Biochemist: How does a small protein grip a surface where greasy side chains lie among charged ones, without burying a charge it cannot pair? That is the problem posed by the MEDS domain-containing protein from Halarchaeum sp. CBA1220.

The target sequence is: MSSEISWRLFSPAFTMKDTQTSNDQPDSPASSAGTEHSFTQVAHQALRDARYIDRQLDGAADQIIIAADDLDYAWTVTIAFLAQHEVREQAGSSIVTTERDADAIERDFERFLPDHRFGILDLDADQQSRPYRDPPVHTLSNTGDFTSLFLTLDQIDSGFNGNSSLLVHSLDALVAETSVETVTRLLKLFEWKHSATPQIFTLDLERCSDRSLENIRSVVDTLIRIEGAPDGTWITVE

The starting design, a 70-residue minibinder, is: MSRSERADDSLFDAFEELVTRRGSSAADRFARRFGFASPEEVSRFIRSRERTPEGREELRELFDAFLDER

Structure prediction before any mutation:
């Protein structure tokens, strides 16, 4: 209950008190009017949504899909969730990414937890040459080599001294590279092979058919939908 | 071979490694499910079958049955 308050102290965008309504700042063409408010508001909302999701799960789910019509927002909520989990459980995060590079991942994670613990497996072949990164970025010589994927995740997990969580961003990209049938089997292998908990898989609702989603949903513990009209966002936990 | 078929082959290779790895919880689950006496017996069975194309096909059918159960 009250243990979740402490991780908010690690983000410069958040305090122990509720953030007051942002005041009108003069617009600037160079700064994009309202952009600073938007980043702060998005981070605060993502923290609230991550907290809501955590309460709804109540520690009961091992494999979780976070599906959204705005995958960038789902990413932000997921990172907020992982950051609070790292603090609460003294855990590290193994992150498999298809589209976000390591620099972006580190910047986003630092918004919520400056002293983060994570390892990155980047599946994007066009960005495999990032040898100057710290922490090191792992890549595969063949993006469809799932044997190497699991061996690399074992290597990343062995670097954590304690618990681990898994994030795969994103399932829709993996379906596009293979098939929904392959991805559902991959999810079962994650359940059996990887000791990380929770395991979180993001999914872009705009790139996934209802039938594919139904098939994927059938093999995980929980599906969380983050959806919004232009004026609001709501979360469904299934 | 299509991209999907290569991914399926890679997935089955990953599953095979997982259930033959010493100390794997997947090997224990597999042994209990199919009535093997031990994970070591699973490993011997798989290694015996994987040596031939016919044996690998039998393993794929077994893995498919195991993975597709709800």
């Amino acid at each position: 209950m009250s243990s979740e308050i402490s991780w908010r102290l690690f983000s410069p965008a958040f305090t122990m008190k509720d953030t007051q309504t942002s005041n009108d700042q003069p617009d600037s063409p160079a700064s994009s009017a309202g952009t600073e408010h938007s980043f702060t508001q998005v981070a605060h909302q993502a923290l609230r949504d991550a907290r809501y999701i955590d309460r709804q799960l109540d520690g009961a789910a091992d494999q979780i899909i976070i599906a959204a019509d705005d995958l960038d927002y789902a990413w932000t909520v997921t990172i907020a969730f992982l950051a609070q989990h790292e603090v609460r459980e003294q855990a590290g995060s193994s992150i498999v990414t298809t589209e976000r590079d390591a620099d972006a991942i580190e910047r986003d994670f630092e918004r919520f937890l400056p002293d983060h613990r994570f390892g990155i497996l980047d599946l994007d072949a066009d960005q495999q040459s990032r040898p100057y990164r710290d922490p090191p970025v792992h890549t595969l010589s063949n993006t469809g080599d799932f044997t190497s994927l699991f061996l690399t995740l074992d290597q990343i997990d062995s670097g954590f001294n304690g618990n681990s969580s898994l994030l795969v961003h994103s399932l829709d990209a993996l379906v596009a590279e293979t098939s929904v049938e392959t991805v559902t089997r991959l999810l079962k292998l994650f359940e059996w092979k990887h000791s990380a908990t929770p395991q979180i898989f993001t999914l872009d609702l705009e790139r996934c058919s209802d039938r594919s989603l139904e098939n994927i949903r059938s093999v995980v513990d929980t599906l969380i939908r983050i959806e919004g009209a232009p004026d609001g966002t709501w979360i469904t936990v299934e | 071979m299509s991209r999907s078929e290569r991914a399926d082959d890679s997935l089955f290779d990953a599953f095979e490694e997982l259930v033959t790895r010493r100390g794997s919880s997947a090997a224990d689950r597999f042994a209990r499910r199919f009535g093997f006496a031990s994970p070591e017996e699973v490993s011997r069975f798989i290694r015996s079958r994987e040596r031939t194309p016919e044996g690998r096909e039998e393993l794929r059918e077994l893995f498919d049955a195991f993975l597709d159960e709800r």

Structural biologist: The structures, and every shift in binding, come from computation rather than measurement. The starting design has no reliable modelled position on the target.

Biochemist: What does L67→V do, in the binder's fourth helix?

Structural biologist: Predicted binding is improved, and this becomes the best design so far. The binder now settles into place, with V67 against the target's R185 and W192. A compact side chain may fit there more easily, though there is no trustworthy leucine pose for comparison.

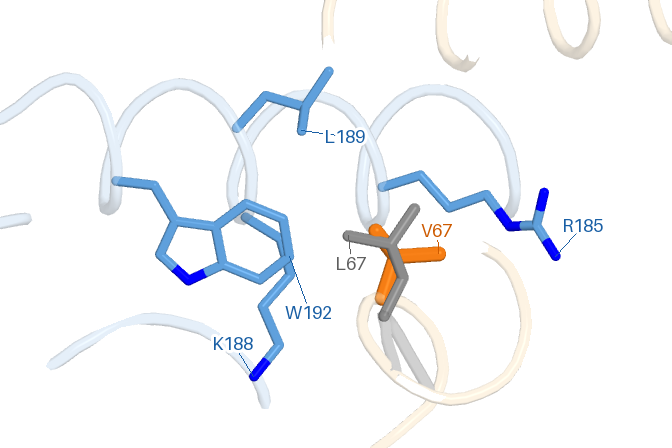
L67→V near target R185, K188, L189 and W192, with the old side chain gray, the new one orange and target residues blue. Throughout, dashed lines are the polar contacts of just the one model drawn; the text goes by what most predictions agree on, which may be fewer bonds.

Biochemist: And L11→K + A14→S + R29→Q?

Structural biologist: Predicted binding is greatly reduced, and the pose becomes unreliable. In the first helix, the binder's L11 had nestled among target F146, L186 and L189, and its A14 against F146 and F150. Its R29, in the second helix, had paired with target E191. Putting a charge in that greasy patch is a plausible cause, but the substitutions are not separated.

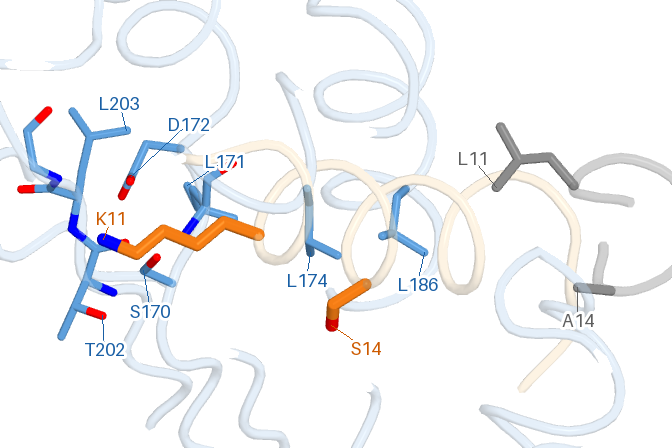
L11→K and A14→S laid onto the earlier pose, with target residues including L171, L174 and L186.

Biochemist: What about R21→M in the loop after the first helix, with S25→E just beyond?

Structural biologist: Predicted binding is essentially unchanged, so neither is kept. Methionine gives up a salt bridge to target D154, but also removes a positive charge near target K193, which may compensate. E25 still touches target H194, without serine's hydrogen bond to the W192 backbone.

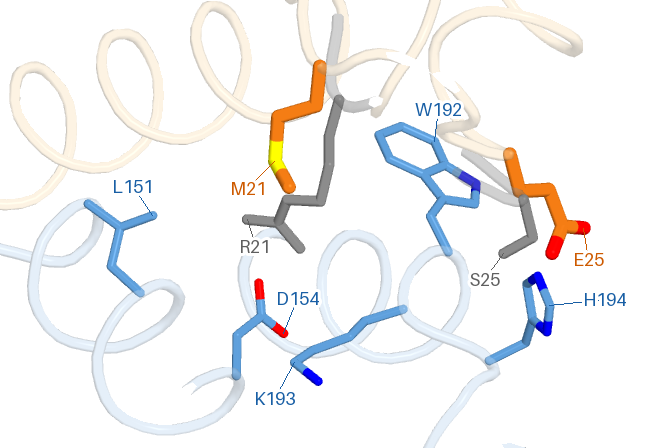
R21→M and S25→E near target D154, W192, K193 and H194.

Biochemist: Suppose the first helix takes A14→S + F15→D + E17→Y.

Structural biologist: That leaves predicted binding sharply reduced, with no dependable pose. The binder's F15 had lain against target L189 and W192, where a carboxylate would probably be costly to bury. Yet A14→S appears in both variants that lose the pose, and E17 had touched target L151, so either of those changes could contribute.

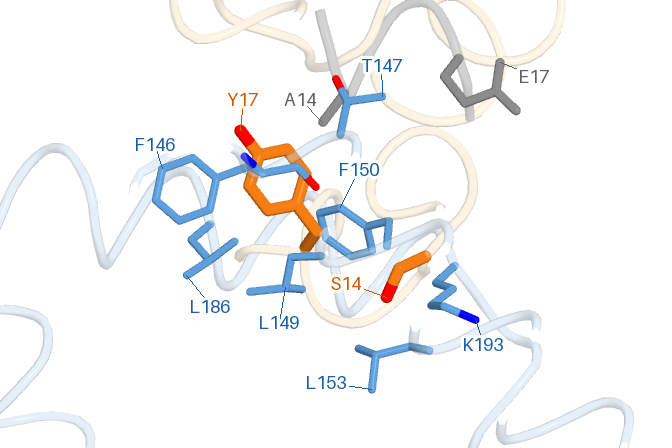
A14→S and E17→Y laid onto the earlier pose, near target F146, T147 and F150.

Biochemist: How does A26→M fare, in the second helix?

Structural biologist: It improves predicted binding and is carried forward. Alanine touched target W192 and shared a backbone hydrogen bond with it; methionine reaches both W192 and L189, plausibly covering more nonpolar surface. The first helix also adjusts, with binder D8 trading its salt bridge to target R185 for a hydrogen bond to T182.

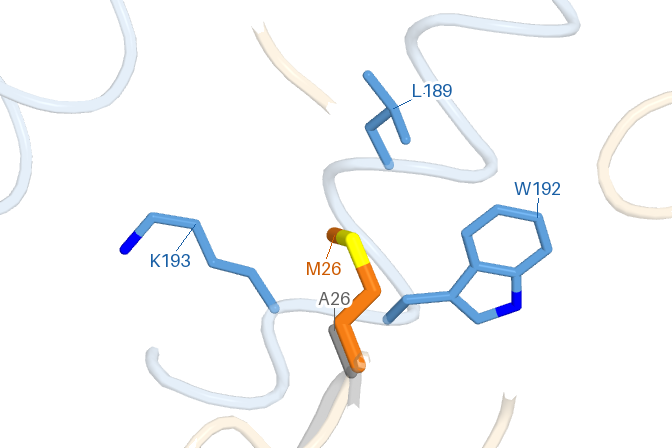
A26→M beside target L189, W192 and K193.

Biochemist: What comes of S25→D + D64→E + D68→E?

Structural biologist: Predicted binding is reduced, and the set is dropped. D25 loses serine's hydrogen bonds to the target backbone at W192 and K193. Both longer acids in the fourth helix still pair with target R185, but E68 also approaches the negative E181. Either the lost bonds or that repulsion could matter.

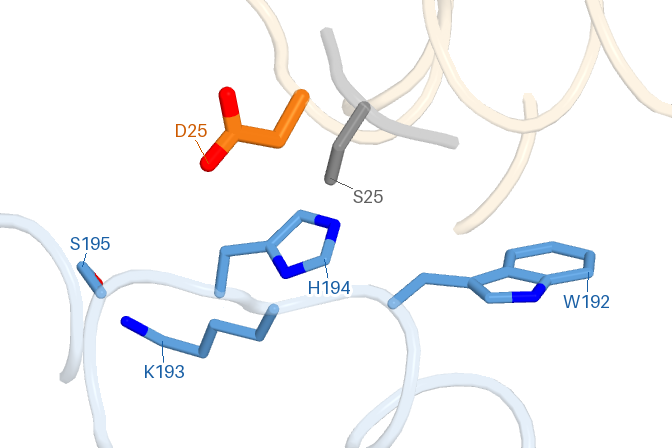
S25→D near target W192, K193, H194 and S195.

Biochemist: And D8→T + F66→R, in the first and fourth helices?

Structural biologist: There is no real change in predicted binding, so we keep the earlier residues. T8 loses the hydrogen bond to target T182, while R66 lies against target W192 as phenylalanine did. Arginine can rest on an aromatic ring, which may explain the tolerance.

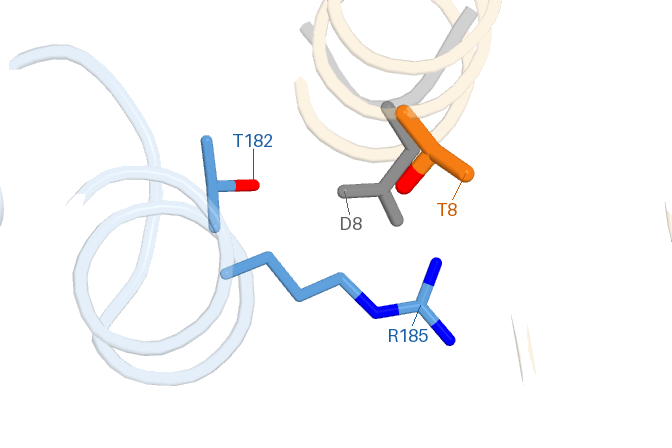
D8→T near target T182 and R185.

Biochemist: What does G23→E do in the loop?

Structural biologist: It reduces predicted binding and is discarded. Neither residue makes lasting contact with the target, but nearby S25 loses its hydrogen bond to the target's K193 backbone. Glycine may permit a turn that glutamate strains.

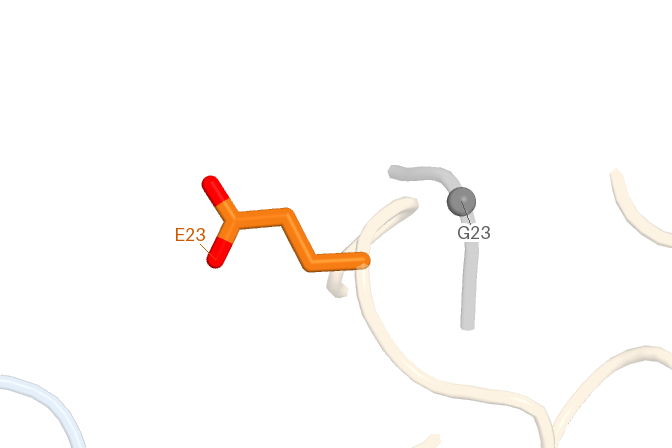
G23→E, with no target residue close enough to draw.

Biochemist: How about E16→L + E17→L, in the first helix?

Structural biologist: With this pair, predicted binding is improved, giving a new best design so far. E17 had touched target T147, whereas L17 meets L151, a natural hydrophobic partner. Position 16 stays clear of the target either way, though its leucine could support the helix.

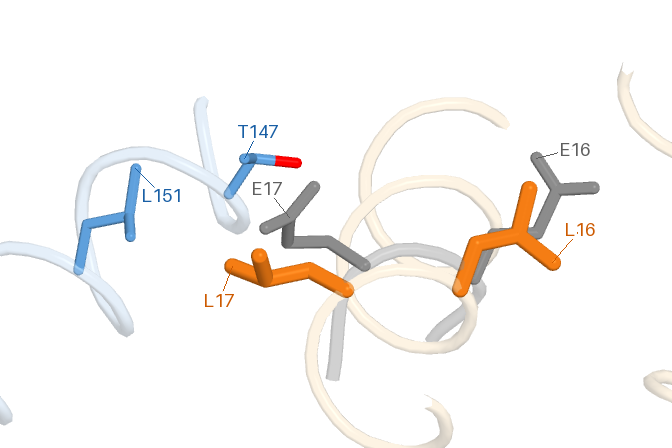
E16→L and E17→L, with target T147 and L151.

Biochemist: And L11→A + D64→P?

Structural biologist: Predicted binding is heavily reduced, and the binder has no credible placement. Alanine cannot fill leucine's space among target F146, T182, R185 and L186. Proline removes a salt bridge to R185 and may distort the fourth helix. Either could be enough.

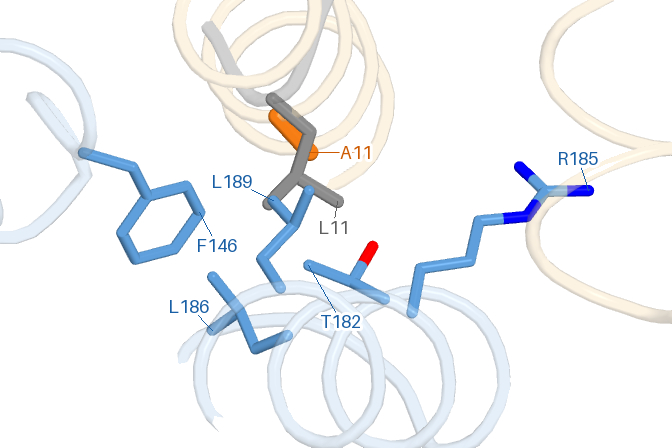
L11→A amid target F146, T182, R185, L186 and L189.

Biochemist: What happens with R3→Q + R29→Y?

Structural biologist: Together they improve predicted binding, and both go forward. Near the binder's N-terminus, Q3 gives up a salt bridge to target E177. Y29 rests against target W192, as arginine did, and binder F63 gains contact with target L189. Ring against ring is an appealing explanation, but tyrosine is not tested alone.

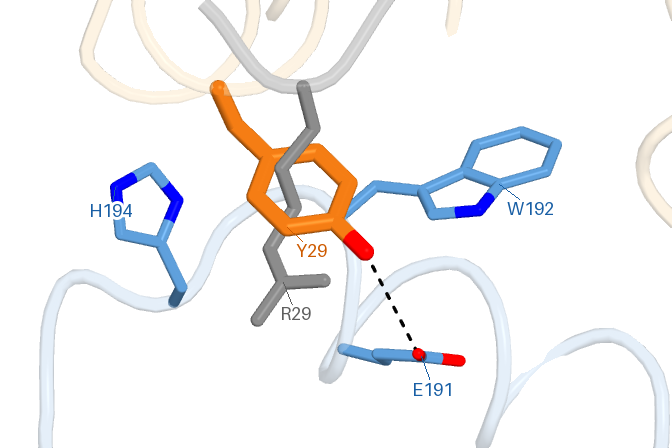
R29→Y, with the old binder laid onto the new pose, near target E191, W192 and H194.

Biochemist: Then Q3→R + E50→I + L62→R?

Structural biologist: Predicted binding is improved, making this the best design so far. The restored R3 only grazes target E177, and positions 50 and 62, in the third and fourth helices, have no persistent target partners before or after. The contacts do not explain this gain.

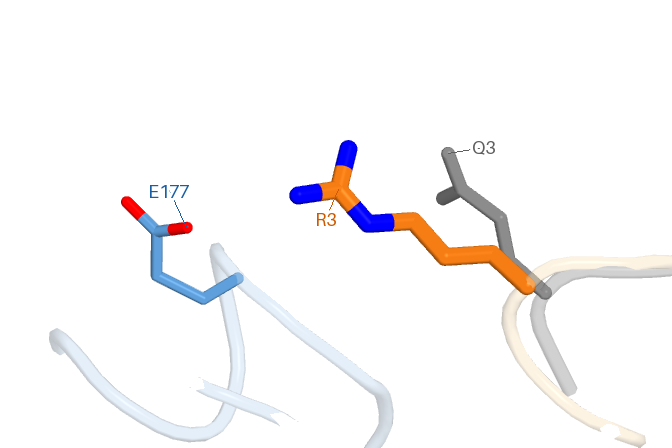
Q3→R near target E177.

Biochemist: What does R21→K change?

Structural biologist: Predicted binding is about the same, and arginine stays. Lysine keeps both the salt bridge to target D154 and the proximity to positive K193, so the two bases seem interchangeable here.

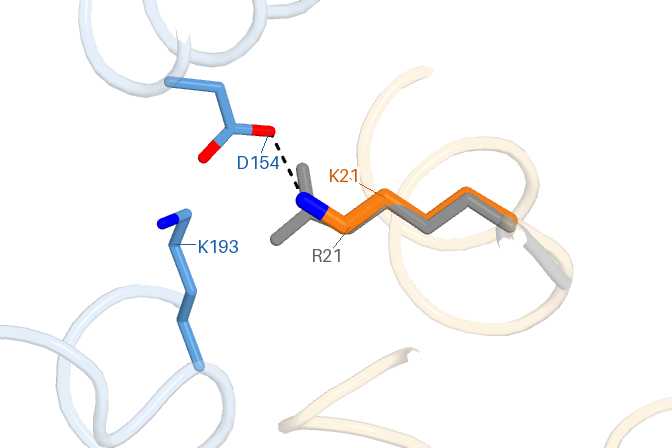
R21→K near target D154 and K193.

Biochemist: And E57→A, in the fourth helix?

Structural biologist: This leaves predicted binding effectively unchanged and is not adopted. Neither side chain engages the target. Binder R3 regains its salt bridge to target E177, without evident benefit.

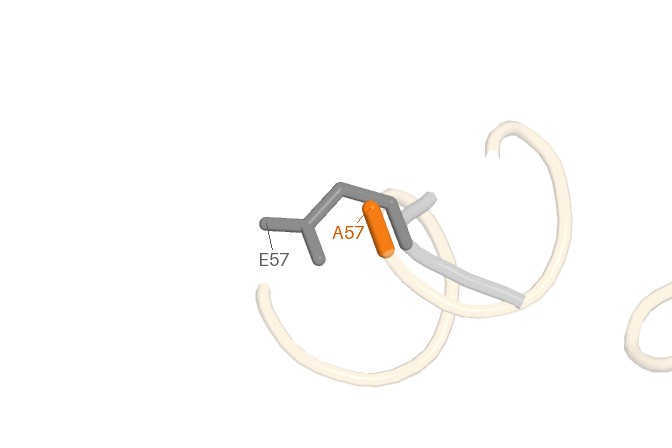
E57→A, with no target residue within drawing range.

Biochemist: What about A7→S + R21→L + Y29→R?

Structural biologist: Predicted binding is strongly reduced, so all are rejected. S7, in the first helix, touches target T182, while L21 loses the D154 salt bridge. R29 keeps tyrosine's contact with target W192 but not H194, and binder F15 and F30 both leave W192. Loosening around that tryptophan may be responsible, though no single substitution can be blamed.

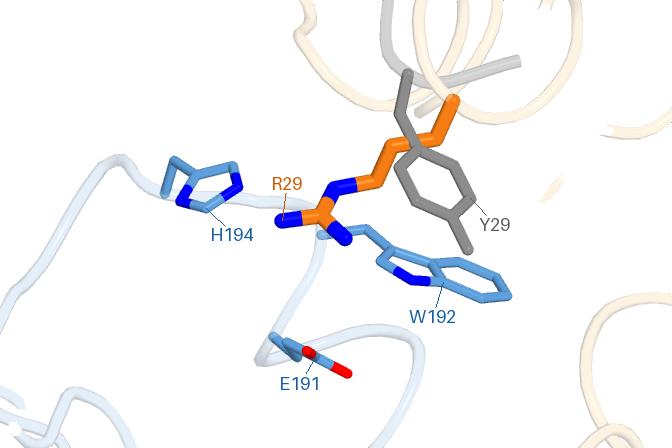
Y29→R, with the old binder laid onto the new pose, near target E191, W192 and H194.

Biochemist: And R21→V + V67→M?

Structural biologist: The pair reduces predicted binding and is not kept. Valine at 21 loses the D154 salt bridge. M67 retains its predecessor's contacts and adds target L189, but binder F63 loses that same leucine. Crowding is possible, as is a cost from the missing bridge, although losing it was tolerated in the variant with M21.

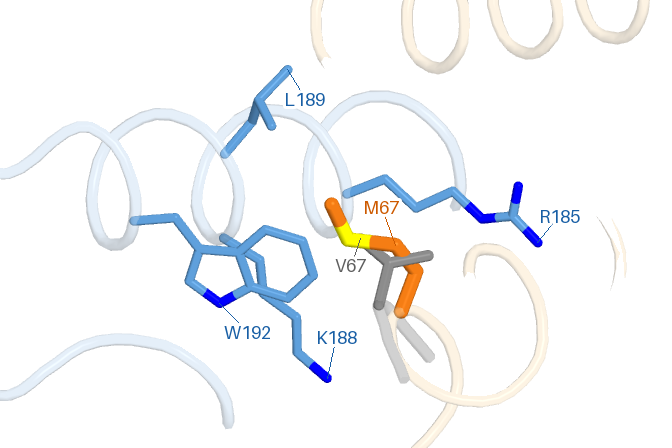
V67→M near target R185, K188, L189 and W192.

Biochemist: Which design is best overall?

Structural biologist: The one carrying E16→L + E17→L + A26→M + R29→Y + E50→I + L62→R + L67→V. Its predicted binding is greatly improved over the start, and its modelled interface is confident.

Its sequence is: MSRSERADDSLFDAFLLLVTRRGSSMADYFARRFGFASPEEVSRFIRSRIRTPEGREELRERFDAFVDER

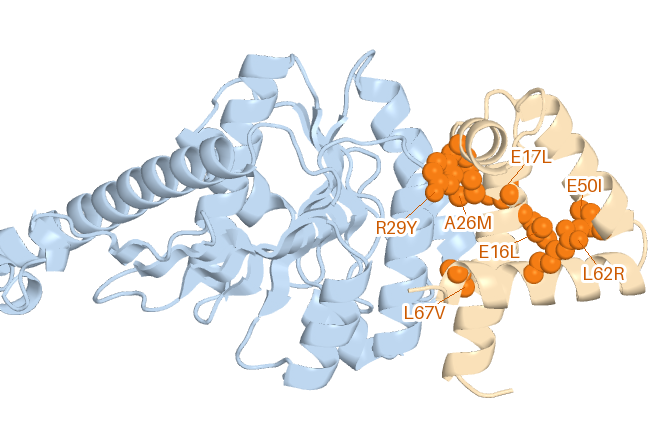
The final complex, with the target pale blue, the binder pale orange and side chains that differ from the start as orange spheres.

Biochemist: So what does this target want from a binder?

Structural biologist: The predictions favor nonpolar cover for two neighboring patches. Binder L11, A14, L17 and L18 cover the region around target F146, F150, L151 and L186, with a full-sized hydrophobe at 11 and a small one at 14. Target W192 is surrounded by the binder's aromatic F15, Y29, F30, F63 and F66, its flexible M26 and its compact V67, although arginine appears tolerable at 66.

At the edges, binder D8, D64 and D68 pair with target R185, a base at 21 meets target D154, and S25 bonds to the target backbone. Several of these polar links seem individually negotiable. The predictions favor keeping glycine at 23 and, on the evidence of combined substitutions, avoiding charge at 11 or 15, a shortened side chain at 11, and proline within the fourth helix.